How can a small helical protein grip a surface where aromatic rings lie among positively charged side chains? The rings offer places to pack, but covering the neighboring charges strips them of water, which is costly. That is the problem posed by this site on a cytoplasmic protein from Pseudomonadota.

The target sequence, which may be one domain of the protein: MSQKFASMDELFEALSHSAFRSKFRLSYADRTYAETRNDELLKKHAKEILHDRIGSANPKNDGKQTPYKGHPIFTAQHATGCCCRGCLYKWHGIDKGRELTEEELNTLSDVILEWIHRDLQKPTPKKRVRKGETLDLFDQD

The starting design, a 65-residue minibinder: NEYDRQFMRAYRRIMRRLRSRRARRRFRRMFDKEYRVYKNGDEGDLFDFMMFMDAMMDDAEDEFQ

This is the structural model for those sequences.
């Protein structure tokens, strides 16, 4: 587990008390993507994203490296505080100013997968878009 | 400070986009809670609040409408 929390359950309990972090949900499309991939592939991608985007000692555009949409891993990064080095410091106790270690990449990717697995156990969100309620008319027929 | 001025500009911009009193009240309540955490916290809490505000600039209408 991280230097800040003794267990995955303790981390997720702390995240549940953050109004911001607890609001993230996988979209319908992201759930479909996650459900069609095995865990080993998702973990490999999570490690690659963490390494490439925020793994350096001083990432460029820190705080803006992780998209909010487009991949379930991005959503999970935001939900778990793995989206920037400042967030890693707060939620995972990982110091800024140094490269992430392999052990840290493994641990953080496990956190990301666990969040995804927990979100997949929740009710599936609706497929329709936030605007354009007329889409329901097409689907009902 | 400069962060607070930027946060207040973003806050006002978000509030203009929310069309109902209920949506505005719900967002303000969440903003006040998160802002207090930032003001009473350290650099990590500042980054956490920056991420919150950045997300709300894009998502507040969908979230609170």
């Amino acid at each position: 587990m991280s230097q800040k929390f003794a267990s995955m359950d303790e981390l997720f309990e702390a995240l549940s008390h953050s109004a911001f972090r607890s609001k993230f949900r996988l979209s319908y499309a992201d759930r479909t993507y996650a459900e069609t991939r095995n865990d080993e592939l998702l973990k490999k991608h999570a490690k690659e994203i963490l390494h490439d985007r925020i793994g350096s000692a001083n990432p460029k555009n820190d705080g803006k490296q992780t998209p909010y949409k487009g991949h379930p891993i991005f959503t999970a990064q935001h939900a778990t505080g793995c989206c920037c080095r400042g967030c890693l410091y707060k939620w995972h106790g990982i110091d800024k100013g140094r490269e992430l270690t392999e052990e840290e990449l493994n641990t953080l990717s496990d956190v990301i997968l666990e969040w995804i697995h927990r979100d997949l156990q929740k009710p599936t969100p609706k497929k329709r878009v936030r605007k354009g309620e007329t889409l329901d008319l097409f689907d009902q027929d | 400070n400069e962060y607070d001025r930027q946060f207040m500009r973003a806050y006002r911009r978000i509030m203009r986009r929310l069309r109902s009193r209920r949506a505005r009240r719900r967002f303000r309540r969440m903003f006040d809670k998160e802002y207090r955490v930032y003001k009473n916290g350290d650099e990590g809490d500042l980054f956490d609040f920056m991420m919150f505000m950045d997300a709300m600039m894009d998502d507040a209408e969908d979230e609170f409408q």

All structures and binding effects described here are predicted by computation; none is measured. Each round makes one or more substitutions in the parent, the best design so far, and compares the variant with it.

Round 1. What does Met30Ile do in helix 2 of the binder?

Result: The variant ranks lower, so the starting design remains the parent. A flexible side chain gives way to a branched one, but neither design can be placed reliably on the target, and contacts cannot explain the drop.

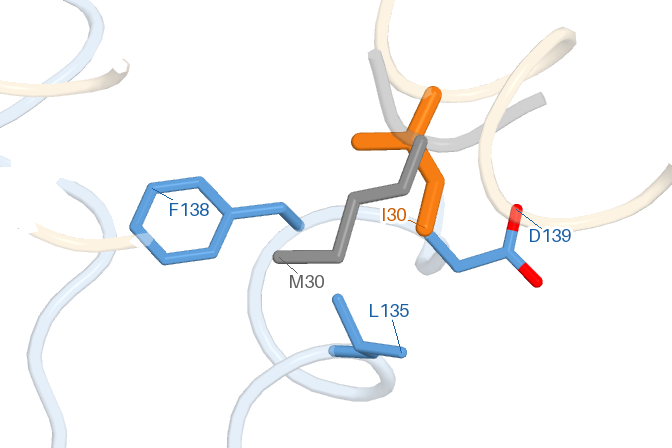
Met30Ile, with the old binder laid onto the new pose, showing the old side chain in gray, the new one in orange and target Leu135, Phe138 and Asp139 in blue. These views use one predicted model apiece and draw its polar contacts as dashes; the text follows the consensus of the predictions, so the two can differ.

Round 2. How does Met51Phe, which puts an aromatic ring on helix 3, compare with the parent?

Result: It underperforms in silico and is dropped. The binding position is uncertain with either residue, so there is no telling what the stiffer, bulkier side chain meets.

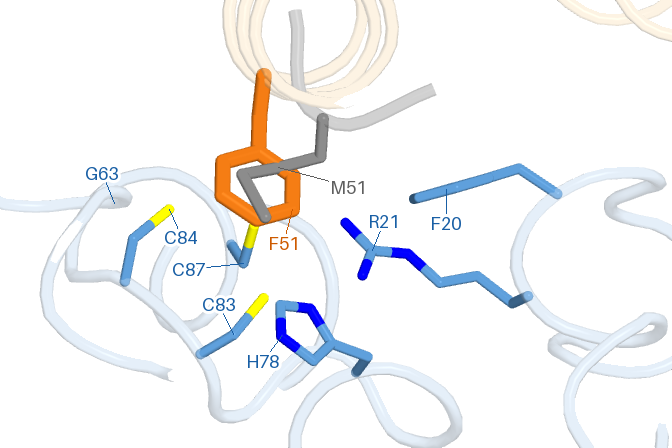
Met51Phe with target Phe20, Arg21, Gly63, His78, Cys83, Cys84 and Cys87.

Round 3. What happens when Ala55Arg adds a long, positive side chain to helix 3?

Result: The substitution is computed to be unfavorable, and alanine stays. Extra positive charge may suit a basic site poorly, but without a dependable model of either complex, that is conjecture.

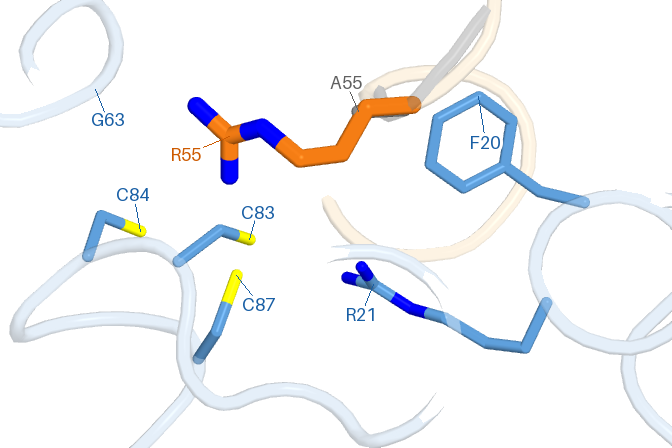
Ala55Arg, with the old binder laid onto the new pose, and target Phe20, Arg21, Gly63, Cys83, Cys84 and Cys87.

Round 4. What does Ala55Tyr do at the same position?

Result: It comes out ahead in the prediction and becomes the parent. The binder, previously without a reliable placement, now settles with its tyrosine against target Phe20, Lys23, Phe24 and Tyr68. The tyrosine also hydrogen-bonds to target Lys23 and makes a backbone hydrogen bond with target Tyr68. A broad ring with a polar tip plausibly suits this mix of aromatic and charged neighbors.

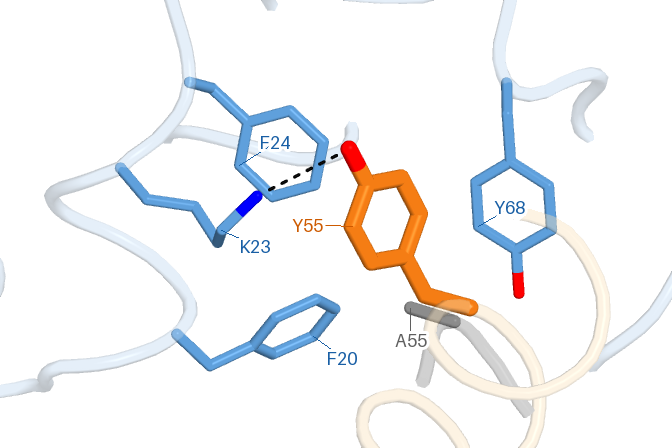
Ala55Tyr with target Phe20, Lys23, Phe24 and Tyr68.

Round 5. What follows when Asp54Gly and Asp62Ser together remove negative charge from helix 3?

Result: The pair ranks far higher, and both substitutions are carried forward. Binder Asp54 gives up a hydrogen bond to target Tyr68, and binder Asp62 a salt bridge with target Lys69; their replacements only graze those residues.

The binder shifts, bringing its Leu18 against target Leu135 and its Arg26 against target Phe138, with a salt bridge to target Asp141. Binder Met51 leaves target Phe20, and binder Tyr55 stops packing against target Lys23. Smaller side chains may allow a better overall fit, though neither substitution can be credited alone.

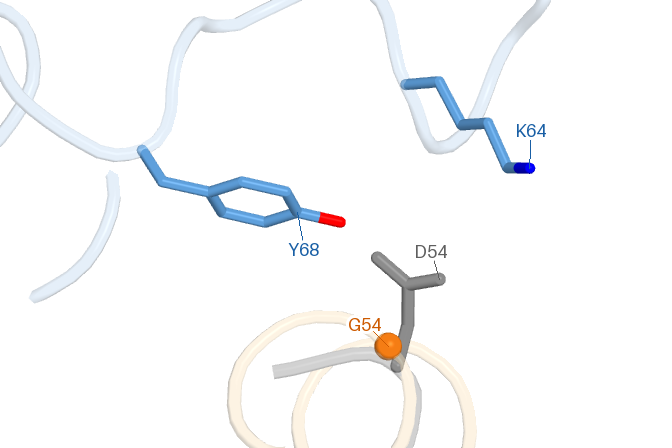
Asp54Gly with target Lys64 and Tyr68.

Round 6. How do Met51Ser and Asp58Glu, both in helix 3, fare together?

Result: This variant is predicted to bind better and takes over as parent. Binder Met51 rests against target Gly63, Cys83, Cys84 and Cys87, whereas serine hydrogen-bonds to target Arg21. At binder position 58, either acid lies against target Tyr68. The new hydrogen bond is a plausible source of the gain, but the round does not separate the substitutions.

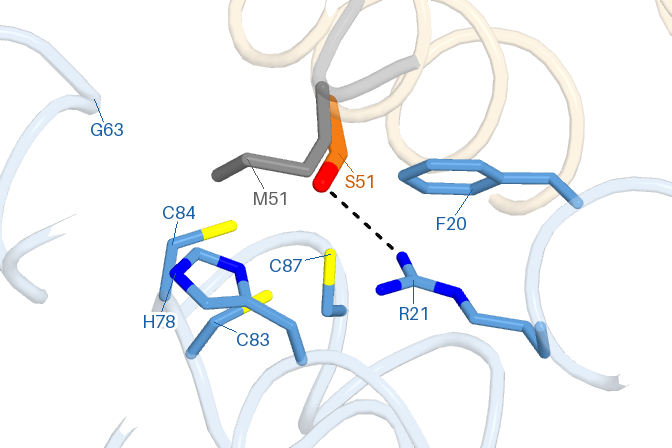
Met51Ser with target Phe20, Arg21, Gly63, His78, Cys83, Cys84 and Cys87.

Round 7. What is the effect of Arg19Lys in a binder loop, combined with Phe52Trp in helix 3?

Result: The combination comes out far behind in the prediction, and neither is kept. Binder Arg19 only brushes target Gly132 and Glu133, and lysine finds no lasting partner. Binder Phe52 lies against target Phe20, while tryptophan also reaches target Lys23 and Phe24.

The binder moves, gaining a salt bridge from its Asp59 to target Lys69, but its Leu18 loses target Leu135 and its Arg26 loses target Asp141. The larger ring may push it out of a better position, although the loop substitution could contribute.

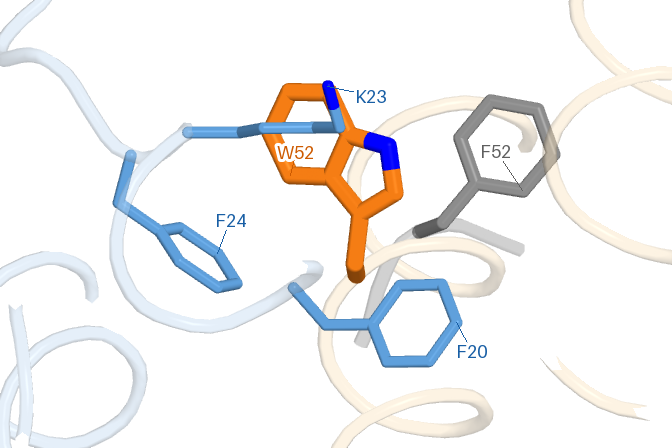
Phe52Trp, with the old binder laid onto the new pose, and target Phe20, Lys23 and Phe24.

Round 8. What does Tyr55Lys do by exchanging a ring on helix 3 for a flexible, charged chain?

Result: It ranks far lower, so tyrosine stays. Lysine still touches target Phe20, Phe24 and Tyr68, with a backbone hydrogen bond to the last, but lacks tyrosine's contacts with target His78 and Leu137. Binder Met30 also parts from target Lys23, and binder Asp59 from target Asp136. A slender chain probably fills this aromatic patch less well than a ring.

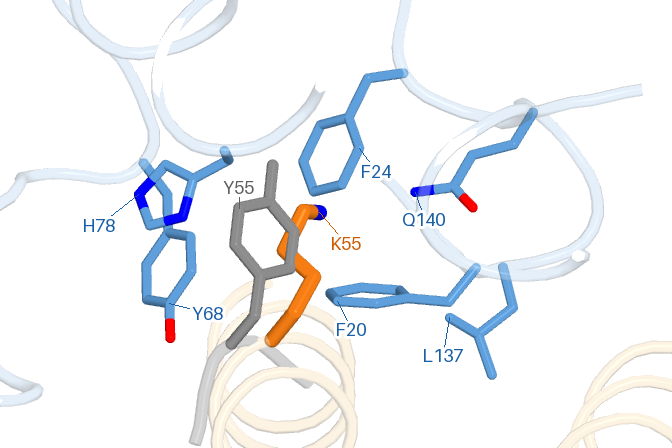
Tyr55Lys with target Phe20, Phe24, Tyr68, His78, Leu137 and Gln140.

Round 9. How does the design respond to Arg26Ala in helix 2?

Result: Predicted binding is worse, and the parent stands. Arginine, though close to the like charge of target Lys23, lies against target Phe138 and Asp141 and forms a salt bridge with the latter. Alanine makes no consistent contact.

As the binder shifts, its Leu18 and Met30 lose their hold on target Leu135, Leu137 and Phe138. A new salt bridge from binder Glu63 to target Lys23 and a backbone hydrogen bond from binder Tyr55 to target Tyr68 apparently do not compensate.

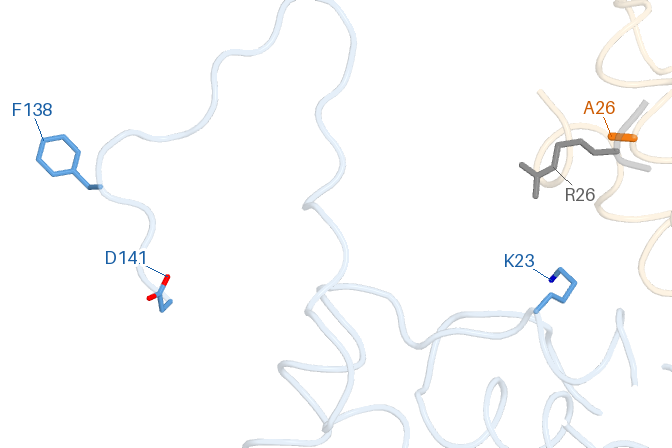
Arg26Ala with target Lys23, Phe138 and Asp141.

Round 10. What about Arg26Lys at the same position?

Result: The variant ranks about level with the parent, which keeps arginine. Lysine retains the packing against target Phe138 but not the salt bridge to target Asp141. Set beside alanine, this suggests that a long, positive side chain matters more in this parent than that particular bridge.

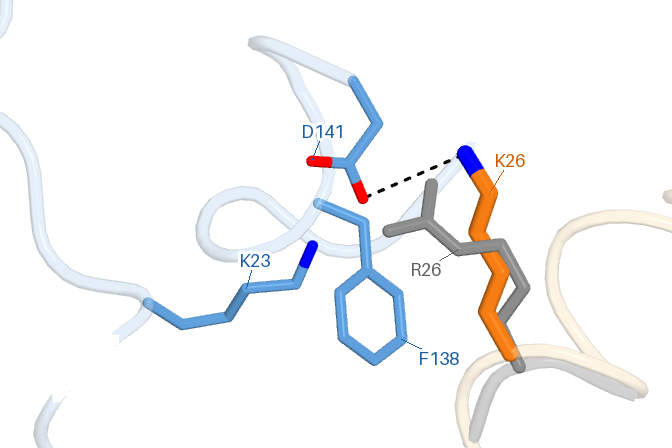
Arg26Lys with target Lys23, Phe138 and Asp141.

Round 11. What happens when Asp59Asn turns an acid on helix 3 into a neutral amide?

Result: The variant outperforms the parent in silico and replaces it. Aspartate touches target Leu135 and Asp136 and hydrogen-bonds to the backbone of target Asp136 and Leu137, but sits near the negative charge of that same Asp136. Asparagine merely skims target Tyr68.

The binder repositions, and its Leu18 and Arg26 give up their packing near the target's C-terminus. Its Tyr55 regains packing and a hydrogen bond with target Lys23, plus the backbone hydrogen bond with target Tyr68. Relief of charge repulsion and a better-seated tyrosine may both contribute.

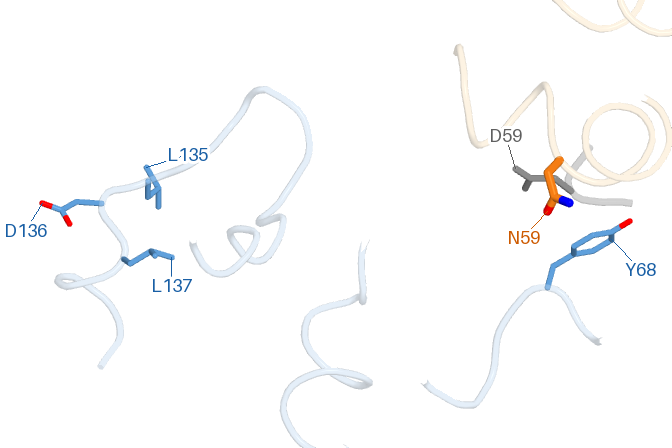
Asp59Asn with target Tyr68, Leu135, Asp136 and Leu137.

Round 12. How does Met30Val, a shorter side chain in helix 2, compare?

Result: The substitution is computed to be roughly neutral and is not adopted. Methionine lies against target Ala19, Phe20 and Lys23, while valine has no persistent contact. Binder Glu34 also loses its hydrogen bond to the backbone of target Ala19, and binder Glu63 its packing against target Lys23. The contacts do not explain why these losses cost so little.

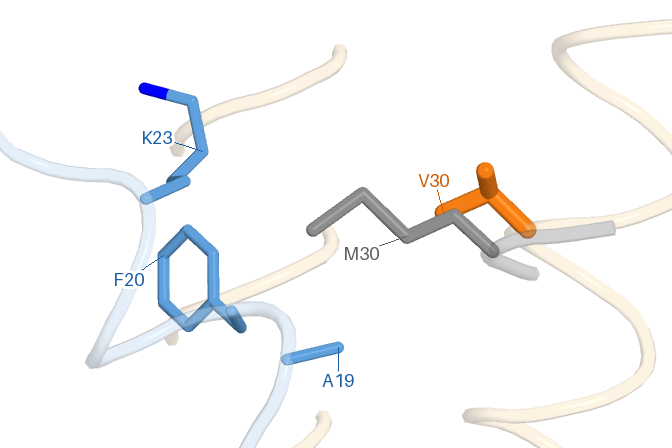
Met30Val with target Ala19, Phe20 and Lys23.

Round 13. What comes of pairing Met30Phe in helix 2 with Phe47Met in helix 3?

Result: Predicted binding is about the same, and the parent is retained. Binder Phe30 keeps target Ala19 and Phe20 but not Lys23, and binder Met47 keeps target Gly86 but not Tyr89 or Lys96. Binder Glu34 again loses its bond to target Ala19. Meanwhile binder Glu43 gains packing against target Tyr89 and a salt bridge with target Lys96, which may offset the losses.

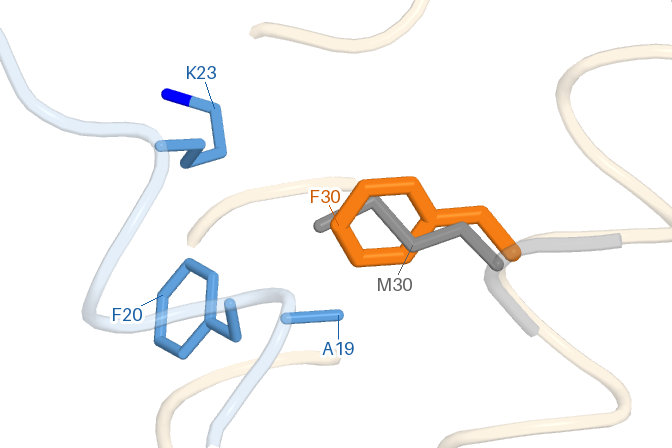
Met30Phe with target Ala19, Phe20 and Lys23.

Round 14. What does Ser51Leu do by placing a hydrophobic side chain on helix 3?

Result: It is computed to be strongly unfavorable, and serine stays. Leucine trades the hydrogen bond to target Arg21 for packing against target Gly63, Cys84 and Cys87, much as methionine packs there. Binder Gly54 and Tyr55 lose their backbone hydrogen bonds with target Tyr68, although binder Asp48 gains a salt bridge with target Lys90. Bulk here may keep the helix from seating closely, a reading consistent with the methionine and phenylalanine variants.

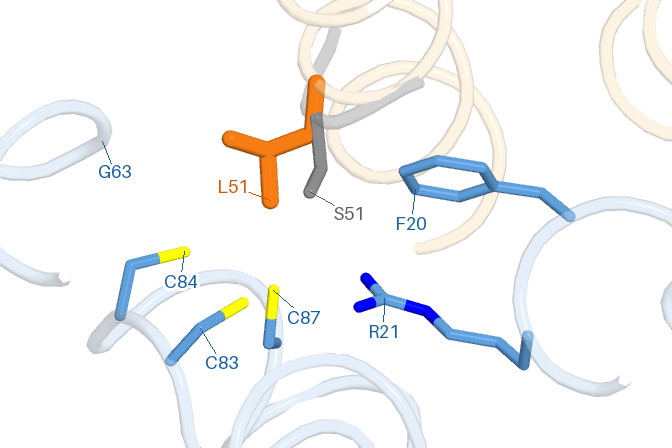
Ser51Leu with target Phe20, Arg21, Gly63, Cys83, Cys84 and Cys87.

Round 15. How do Asp48Asn and Tyr55Ile fare together in helix 3?

Result: They rank far lower and are discarded. In the parent, binder Asp48 forms a salt bridge with target Arg21, lies against target Lys90 and Trp91, and hydrogen-bonds to that tryptophan, while binder Tyr55 occupies the aromatic patch. With both charge and ring removed, the variant has no reliable placement. This round cannot apportion the loss between them.

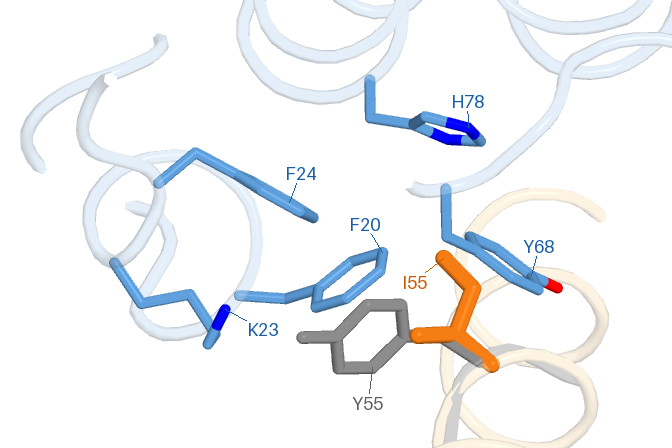
Tyr55Ile, with the variant laid onto the earlier design's pose, and target Phe20, Lys23, Phe24, Tyr68 and His78.

Round 16. What is the effect of Asp48Leu alone?

Result: The variant is predicted to bind far worse, so aspartate remains. Again the binder's position becomes uncertain. Leucine branches like aspartate but can neither pair with target Arg21 nor accept a side-chain hydrogen bond from target Trp91, which suggests that these polar contacts help anchor the helix.

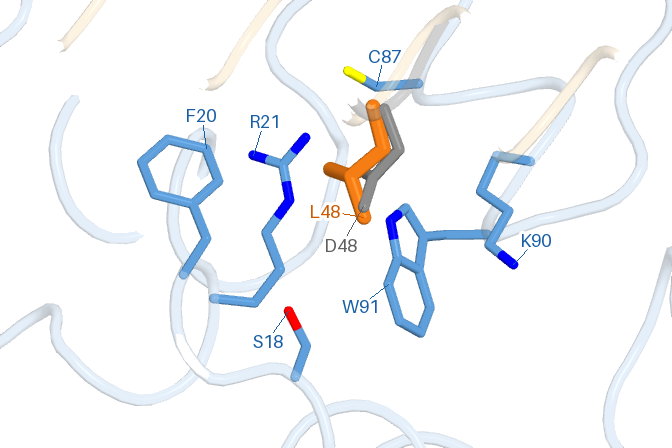
Asp48Leu, with the variant laid onto the earlier design's pose, and target Ser18, Phe20, Arg21, Cys87, Lys90 and Trp91.

Round 17. What does Tyr55Ile do on its own?

Result: It underperforms by a wide margin in silico and is not kept. Isoleucine touches target Phe20, Tyr68 and His78, but lacks tyrosine's hydrogen bonds and its packing against target Lys23 and Phe24. Binder Asn59 gains packing against target Tyr68, while binder Met30 leaves target Ala19. Hydrophobic character alone appears insufficient at this position.

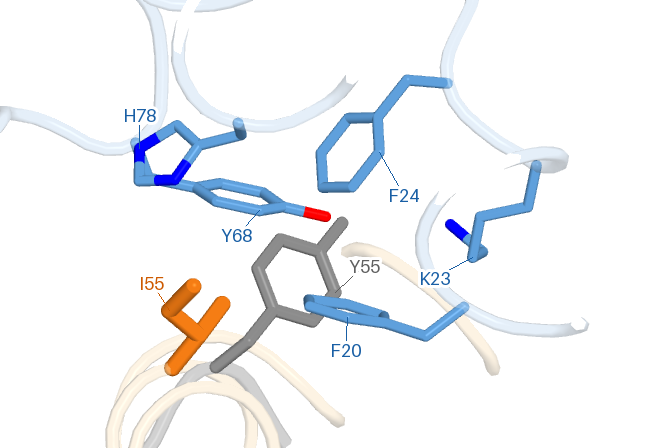
Tyr55Ile with target Phe20, Lys23, Phe24, Tyr68 and His78.

Round 18. What happens when Glu34Asp in helix 2 accompanies Tyr55Ile?

Result: The pair comes out far behind in the prediction, leaving the parent unchanged. Binder Glu34 hydrogen-bonds to the backbone of target Ala19 and Phe20 in the parent, whereas the variant yields no trustworthy arrangement. A shorter acid might not reach that backbone, but Tyr55Ile causes a large drop by itself, so the cost of Glu34Asp is unknown.

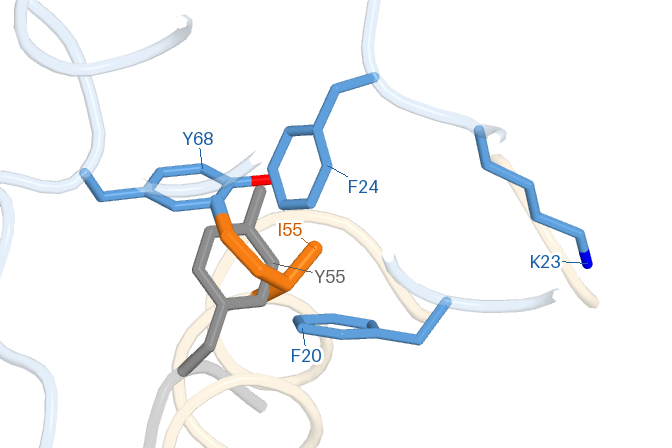
Tyr55Ile with target Phe20, Lys23, Phe24 and Tyr68.

Round 19. How does Glu63Asp, which shortens an acid on helix 3, compare?

Result: It comes out about even in the prediction, and glutamate is retained. Both acids form a salt bridge with target Lys23, but only glutamate also packs against it. Binder Met56 gains packing against that lysine as binder Tyr55 loses it. Preserving the charge pair may be enough here.

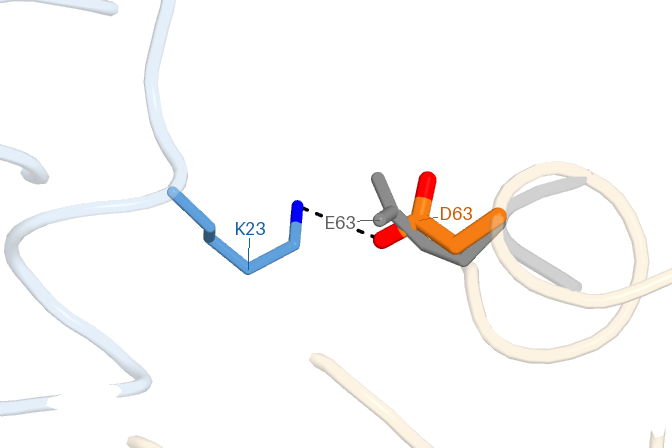
Glu63Asp with target Lys23.

The best design overall is the parent established in round 11. It carries Met51Ser, Asp54Gly, Ala55Tyr, Asp58Glu, Asp59Asn and Asp62Ser, ranks far higher than the start, and has a confidently predicted interface.

Its sequence: NEYDRQFMRAYRRIMRRLRSRRARRRFRRMFDKEYRVYKNGDEGDLFDFMSFMGYMMENAESEFQ

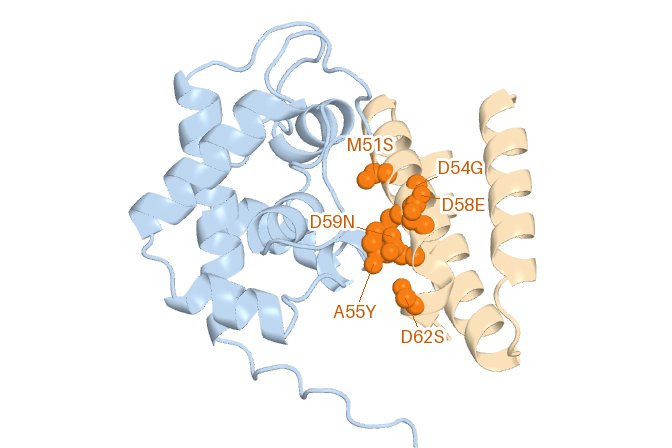
The whole final complex, with the target in pale blue, the binder in pale orange and the side chains that differ from the start as orange spheres.

For this target, the predictions favor an interface carried mainly by binder helix 3, with the clearest preferences at positions 48, 51 and 55. They favor tyrosine at 55, where it can pack among target Phe20, Phe24 and Tyr68 and hydrogen-bond to target Lys23. They favor aspartate at 48, facing target Arg21 and Trp91, and a small, polar serine at 51, bonding to that same arginine. Neutral asparagine is preferred to aspartate at binder position 59, and binder Gly54 and Ser62 are favored as a pair, so acids are not helpful everywhere on this basic site.

Around that core, the modelled interface places binder Phe52 against target Phe20, binder Glu34 at the backbone of target Ala19 and Phe20, and binder Asp45 beside target Lys90. Binder Phe47 and Glu58 add packing, but none of these supporting residues is tested alone. In the final parent, binder position 63 accepts either acid and position 30 tolerates valine. The predictions argue against lysine, arginine or isoleucine at binder position 55, leucine at 48, a large hydrophobic side chain at 51, and the combination of tryptophan at 52 with lysine at 19.